# A minibinder for an enterobacterial cupin domain

The target is a cupin domain-containing protein from Enterobacteriaceae. Its binding site spans a short helix near the N-terminus, several β-strands and their adjoining loops. Everything said here about structure and binding is computed, not measured.

Target sequence: APGARTVFDAQQTMLVEPVFPWDEQLRFDMFAVTLAPGAQSDSTPHERGVTEHVVVIEGELELQTDGVWRRLGPGEGLKFAGDRPHAYRNATSLPVRFHSLIHYPSP

Starting binder, 64 residues: MVRDLRDLRPEEIRARDQDGRLVIFPPDFQSRRRPIIIHFVRHKGRDYLIIIDRGRVYSLELER

Predicted starting complex, target first:
């Protein structure tokens, strides 16, 4: 299968772009995320203590934490435990853009 | 369907970075000492794996 086409298809579904370079001392990532209409992204478990902040920039995002879906529009956000199951979903017919900040606890 | 990455051999984890370059993940990428974030994405009947390793983003389309 064509590898470049596969990456392109993945990016058209969920595009994740770093906003800042990784800073080992601050131990967080900040991403600009675009999620296509009808796409859903489920996290896998990762290290204990990871926290996430999401702020919607454009469009409407559905975010599941603790088994409950919440709808977020532009300017709205949520802080949640990234080491627990969560999911992003775009149930609309337009792309959604949000920023995701992920903080990793010190060792 | 979500697969456990511990069940995959290294040659089965062939991801591409944001520039389309092939990256072969060594077995130790699953170590708890490295903060790796993994998302399973489903869209229009296709499955993707998005891997984030210290600010770098990789993607892989999973076979159905």
């Amino acid at each position: 299968a064509p590898g470049a086409r596969t990456v392109f298809d993945a990016q058209q579904t969920m595009l994740v772009e770093p906003v800042f370079p990784w800073d080992e001392q601050l131990r967080f990532d900040m991403f600009a995320v675009t999620l296509a209409p009808g796409a859903q992204s489920d996290s896998t478990p990762h290290e204990r203590g990871v926290t996430e902040h999401v702020v919607v920039i454009e469009g409407e995002l559905e975010l599941q934490t603790d088994g409950v879906w919440r709808r977020l529009g532009p300017g709205e956000g949520l802080k949640f435990a990234g080491d627990r199951p969560h999911a992003y979903r775009n149930a609309t017919s337009l792309p959604v853009r949000f920023h995701s900040l992920i903080h990793y606890p010190s060792p | 369907m979500v697969r456990d990455l511990r069940d995959l051999r290294p040659e089965e984890i062939r991801a591409r970075d944001q520039d389309g370059r092939l990256v072969i993940f060594p077995p130790d990428f699953q170590s708890r000492r490295r903060p790796i974030i993994i998302h399973f994405v489903r869209h229009k009947g296709r499955d993707y794996l998005i891997i984030i390793d210290r600010g770098r983003v990789y993607s892989l389309e999973l076979e159905r």

In the starting model, the binder's third strand pairs with the target's backbone from Gln40 to Thr44, while neighbouring strands cover the helix and the target's Met14, Val16 and Phe31. Each variant carries swaps in the binder and is compared with the parent, the best design so far.

## I37P + I38V + H43F

This variant is a poorer predicted binder and cannot be placed reliably. In the parent, Ile37 touches target Ile102 and Tyr104, Ile38 pairs with target Thr44, and His43 hydrogen-bonds to target Thr13 and Pro37. Proline may disrupt the strand, and phenylalanine cannot replace histidine's bonds.

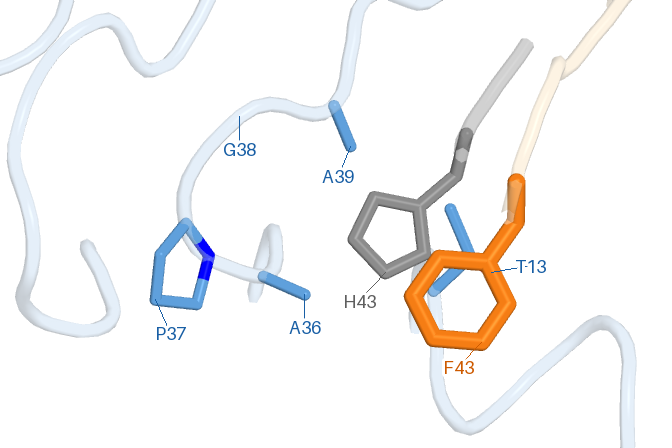
H43F near target Thr13, Pro37 and Ala39, with the old side chain gray, the new one orange and target residues blue. Here and below, any dashes link polar atoms that lie close in one sampled model; the discussion ignores those that don't recur across predictions.

## Q18L + R34L

The result is a predicted loss, with no dependable binding geometry. Binder Gln18 only brushes target Gln11 and Pro18, and Arg34 brushes target Glu47. Such faint contacts do not explain the outcome.

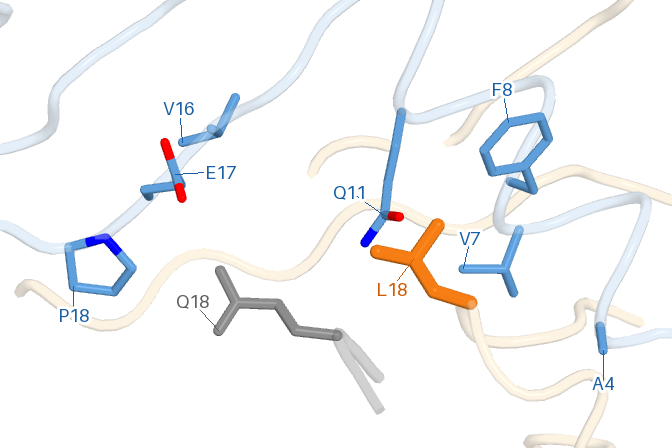
Q18L laid onto the parent's pose, near target Gln11, Val16 and Pro18.

## G20T

With G20T the modelled interaction gets weaker and its geometry uncertain. Binder Gly20 has no steady target contact here, so the cause may be conformational: β-branched threonine tolerates fewer backbone shapes than glycine.

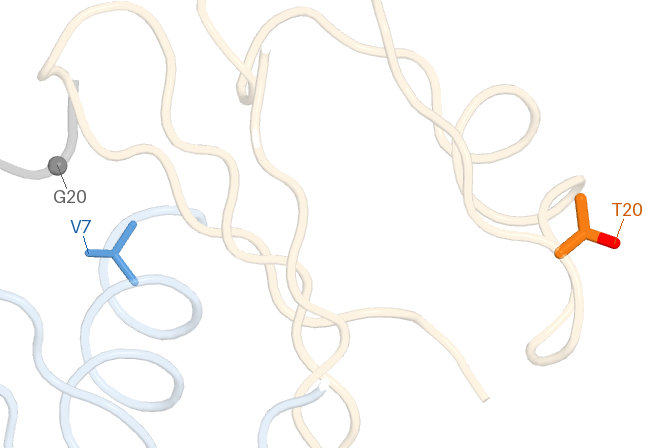
G20T laid onto the parent's pose, near target Val7.

## R16L + F40V + E61G

These swaps give a poorer predicted binder whose placement is unclear. In the parent, Arg16 hydrogen-bonds to target Gly3, Phe40 rests against target Thr44, and Glu61 touches target Thr6. Removing Glu61's charge near target Asp9 might be expected to help, but any benefit is hidden.

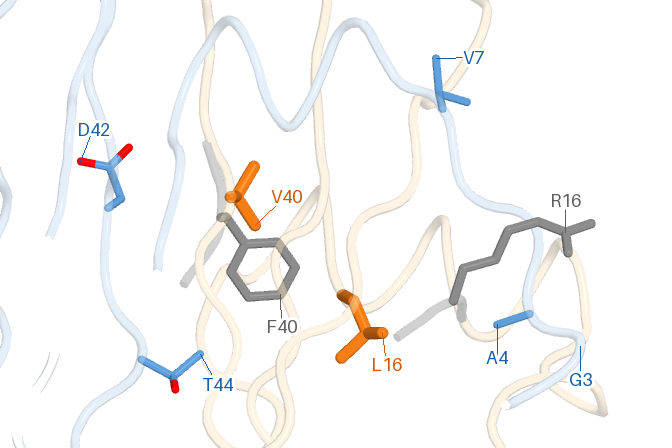
F40V and R16L with target Gly3, Val7, Asp42 and Thr44.

## I36F + Y48R + R54Y

The combination is a predicted loss, again without a trustworthy model. Binder Ile36 grazes target His46, Tyr48 covers the target helix at Asp9, Ala10 and Thr13, and Arg54 lies against target Trp22. Disturbing either of the firmer contacts could be responsible.

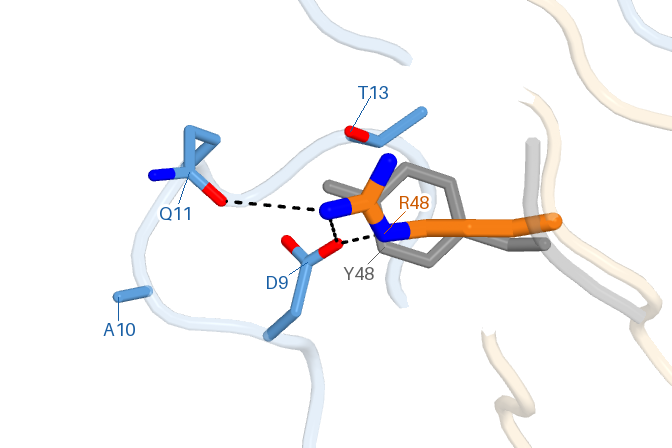
Y48R beside target Asp9, Ala10 and Thr13.

## H39N

H39N is a better predicted binder and becomes the parent. His39 hydrogen-bonds to target Ser41 and touches Ser43 and Tyr88; Asn39 bonds to Ser43 instead. A compact amide may fit these small polar residues better, even though binder Gly55 loses its bond to target Asp29.

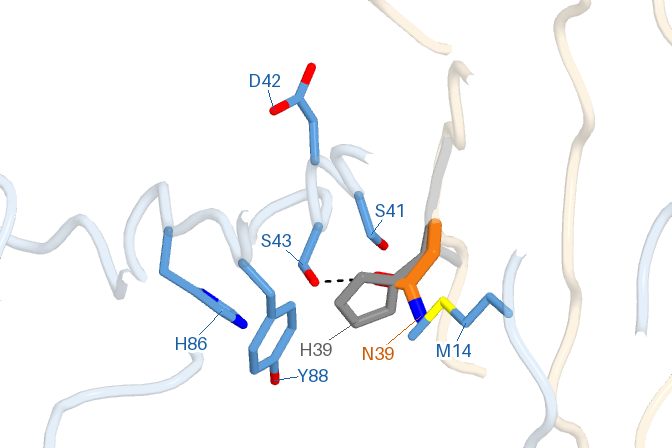
H39N among target Ser41, Ser43 and Tyr88.

## R42H + I52V + V57L

The modelled interaction gets weaker. Binder His42 keeps the backbone pairing with target Gln40, Val52 touches target Val16 as well as Phe31, and Leu57 stays against Val16. Binder Gln18 loses a bond to Val16's backbone, but the contacts offer no clear explanation.

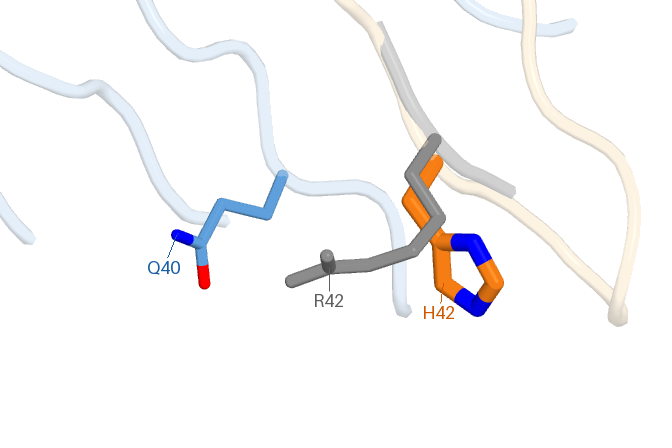
R42H beside target Gln40.

## R16Y + I38K + S59T

This set brings a predicted gain and is carried forward. Binder Tyr16 lies against target Gly3 and Thr6, where arginine touched Gly3 and Val7. Lys38 preserves the pairing with target Thr44, and Thr59 rests on target Ala10, which serine only grazed. Binder Gly20 also gains backbone pairing with Gly3. A closer fit along the helix may account for the gain, though no swap is isolated.

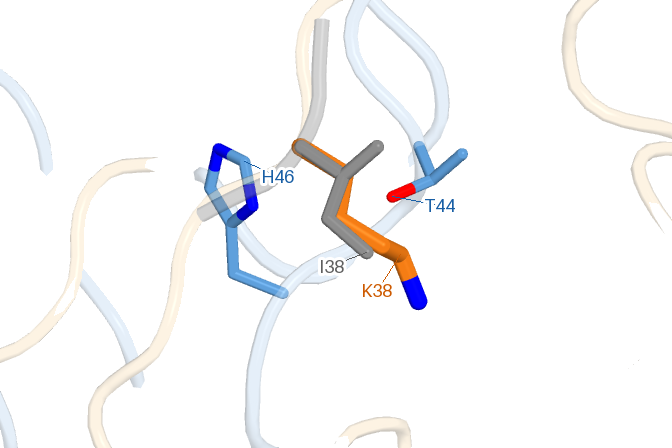
I38K near target Thr44 and His46.

## R32Q + H43E

The pair makes a poorer predicted binder. Binder Gln32 gives up faint contacts with target Glu47 and Arg48, and Glu43 loses histidine's hold on target Thr13 and Pro37 through Ala39. Strand pairing also lapses at binder Lys38 and Arg42, suggesting that position 43 helps secure the whole strand.

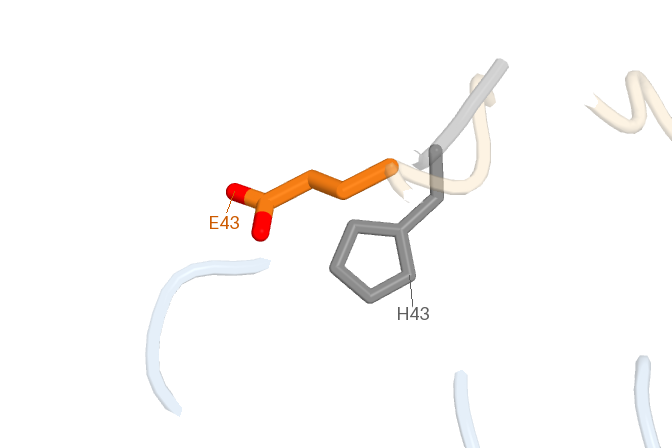
H43E, with the old binder laid onto the new pose and no target residue close enough to draw.

## K38R + R42K

Although both charges are preserved, this is a predicted loss. Binder Arg38 still pairs with target Thr44, but Lys42 no longer pairs with target Gln40. Binder His43 loses its bond to target Pro37, and Arg46 its salt bridge to target Asp9, so that end of the strand appears to loosen.

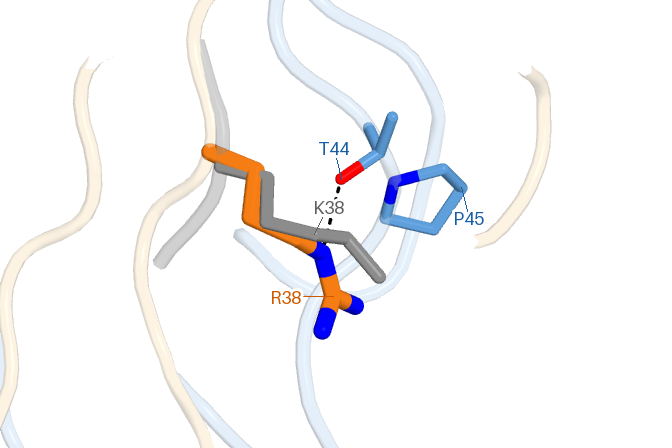
K38R near target Thr44 and Pro45.

## N39V + H43Q

Here the modelled interaction gets much weaker, and no reliable arrangement emerges. Valine cannot reproduce binder Asn39's hydrogen bonds, which in the parent reach target Ser41 and Ser43. Glutamine may be poorly shaped to replace His43 against the backbone of target Pro37. Their shares cannot be separated.

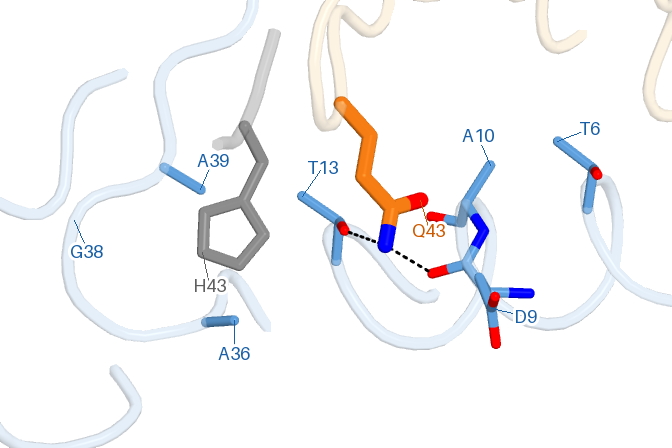
H43Q near target Thr13, Gly38 and Ala39.

## R33G + I50F

This variant is a better predicted binder and takes over as parent. Binder Ile50 touches only target Met14, whereas Phe50 also reaches Ala10 and Val16, plausibly filling out a nonpolar patch. Gly33 trades arginine's faint contact with target Glu47 for a backbone hydrogen bond to target Arg27. Both may contribute.

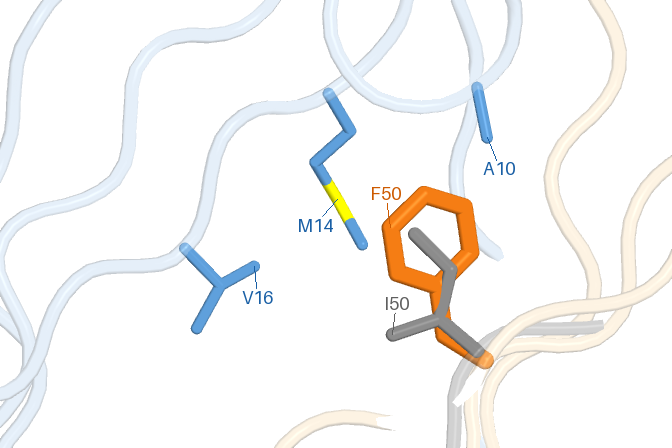
I50F with target Ala10, Met14 and Val16.

## R3T + G20V + F40E

A large predicted loss follows. Binder Val20 touches target Ala4 but forfeits glycine's pairing with Gly3, echoing the earlier difficulty with a branched residue here. Glu40 keeps its backbone pairing with target Asp42, but brings a like charge close to it and loses the ring's contact with Thr44. Binder Thr3 drops only a marginal contact.

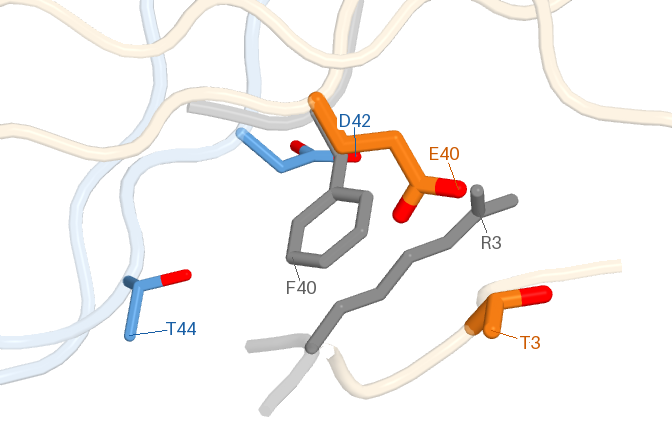
F40E and R3T with target Asp42 and Thr44.

## R54Q + V57Y

These swaps produce a much poorer predicted binder. Binder Tyr57 keeps the contact with target Val16 and adds a hydrogen bond to Gln11, but Gln54 leaves target Trp22. Binder Pro35 also loses Trp22, and Ile37 loses target Tyr104. New salt bridges elsewhere apparently cannot offset this lost aromatic contact.

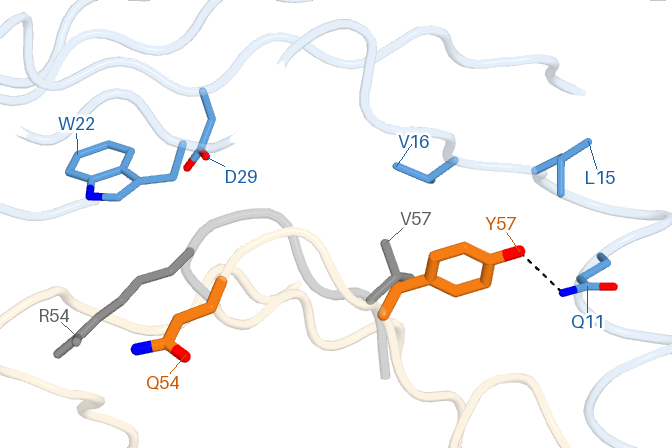
V57Y and R54Q with target Gln11, Val16 and Trp22.

## F40V + H43N + Y48F

The modelled interaction gets stronger, and all these swaps are retained. Binder Val40 keeps the pairing with target Asp42 while releasing Thr44, and Arg42 gains a salt bridge to Asp42. Asn43 loses the bond to target Thr13 but preserves the one to Pro37's backbone. Phe48 covers target Asp9 and Ala10 as tyrosine did. F40V earlier belonged to an unsuccessful set, a reminder that a combination does not judge each member.

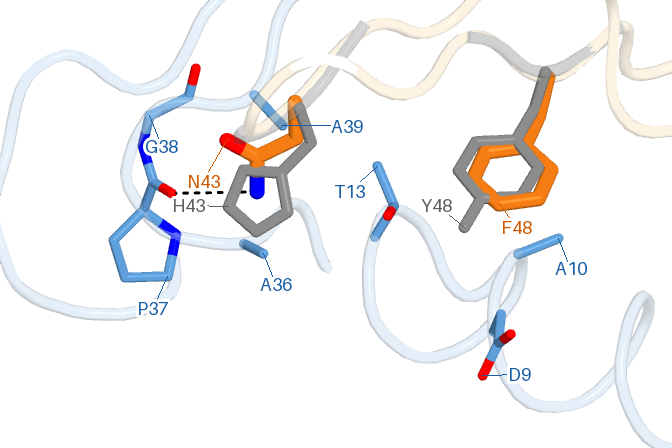
H43N and Y48F with target Asp9, Ala10, Pro37 and Ala39.

## R32K + F48M

This variant is a large predicted loss. Binder position 32 remains peripheral, but Met48 only skims target Phe8 and Asp9, where the ring sat against Asp9 and Ala10. The binder shifts, and its Tyr16 and Gly20 leave target Gly3. A flexible chain probably braces the helix less well than a flat ring.

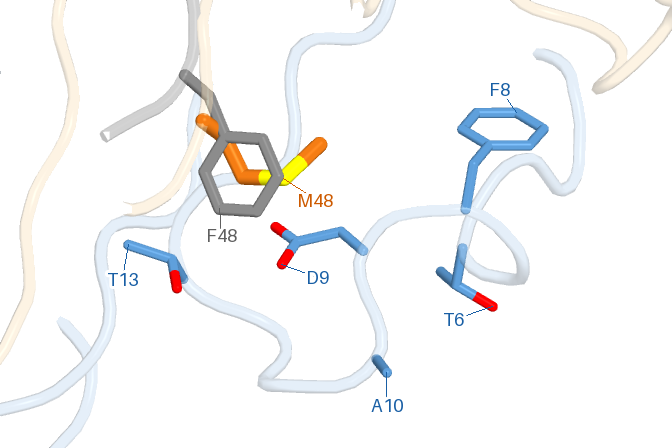
F48M beside target Phe8, Asp9 and Ala10.

## F50Y

An added hydroxyl makes a far poorer predicted binder. Binder Tyr50 hydrogen-bonds to target Asp9 and the backbone of Thr13 and Met14, but abandons Ala10 and Val16. The binder moves, losing its bonds to target Gly3 and Arg27. The hydroxyl seems to find polar partners at the expense of the nonpolar fit.

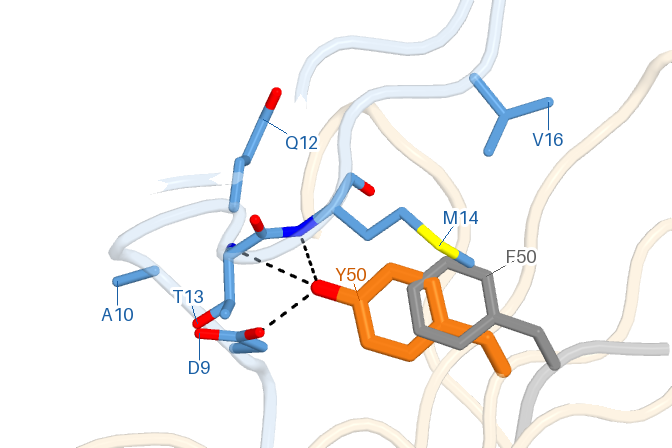
F50Y among target Asp9, Ala10, Thr13, Met14 and Val16.

## Y16R + N39H + F48Y

Restoring these starting residues makes the modelled interaction much weaker. Binder His39 gains contacts, including target His86 and Tyr88, but Arg16 loses tyrosine's grip on target Gly3 and Thr6, and Tyr48 moves from target Asp9 and Ala10 to Thr13. Bonds to target Gly3 and Pro37 also disappear, suggesting that the local gain cannot repay a disturbed overall fit.

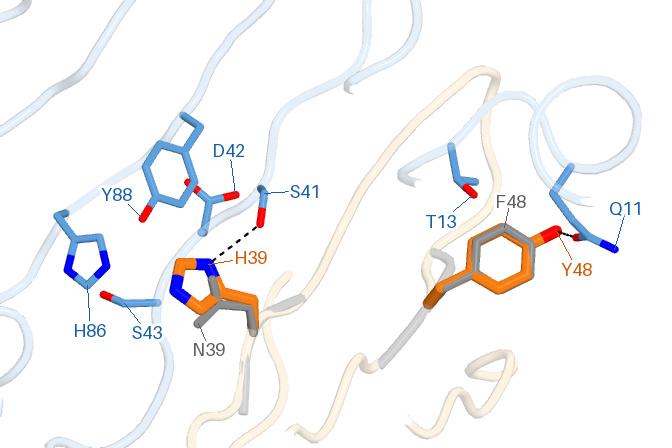
N39H and F48Y with target Thr13, Ser41, His86 and Tyr88.

## R6L

Predicted binding is essentially unchanged, and the parent stays. Binder Arg6 only brushes target His46 and leucine makes no lasting contact, as befits a peripheral position.

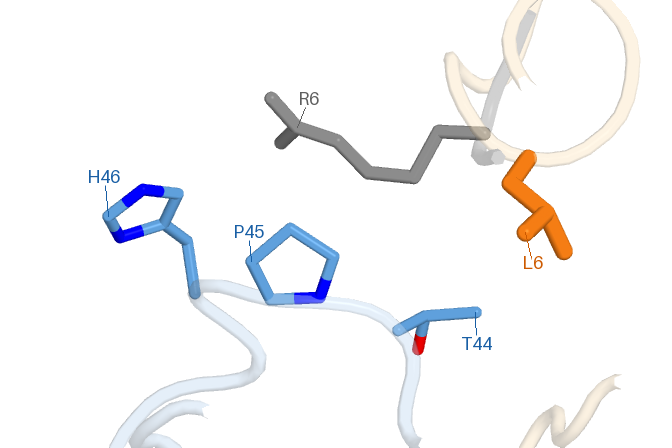
R6L near target Thr44, Pro45 and His46.

## What the target asks of a binder

The best design carries R16Y + R33G + I38K + H39N + F40V + H43N + Y48F + I50F + S59T. It is a far better predicted binder than the start, with a confidently modelled interface.

Final sequence: MVRDLRDLRPEEIRAYDQDGRLVIFPPDFQSRGRPIIKNVVRNKGRDFLFIIDRGRVYTLELER

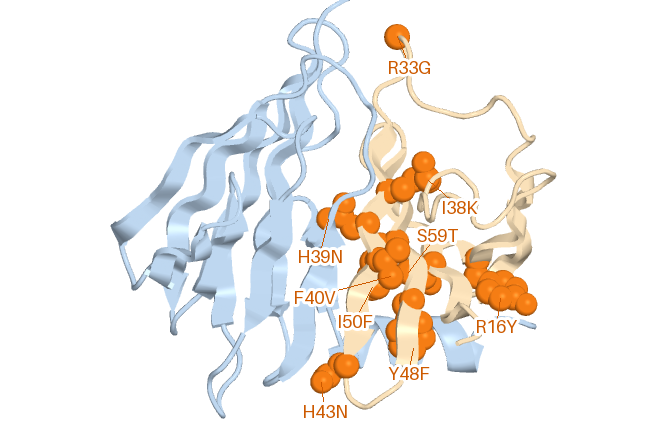
The final complex, with the target pale blue, the binder pale orange and side chains that differ from the start as orange spheres.

The predictions favor an intact binder strand whose residues 38, 40 and 42 pair with target Thr44, Asp42 and Gln40. Compact, polar asparagines suit position 39, by the target's serines, and position 43, by its Pro37 backbone. Binder Arg42 and Arg46 complement target Asp42 and Asp9.

Along the target helix and adjoining nonpolar patch, the models favor rings: Tyr16 over Gly3 and Thr6, Phe48 over Asp9 and Ala10, and Phe50 across Ala10, Met14 and Val16. Binder Pro35, Ile37 and Arg54 cover the target's Trp22 and Tyr104, while binder glycines at 20 and 33 contribute backbone bonds.

The clearest things to avoid are a hydroxyl on the ring at binder position 50 and a branched residue at 20. Evidence from combined swaps also argues against proline in the pairing strand, glutamate at 40 or 43, and methionine at 48. Throughout, the predictions favor preserving the overall fit above adding a hydrogen bond that disturbs it.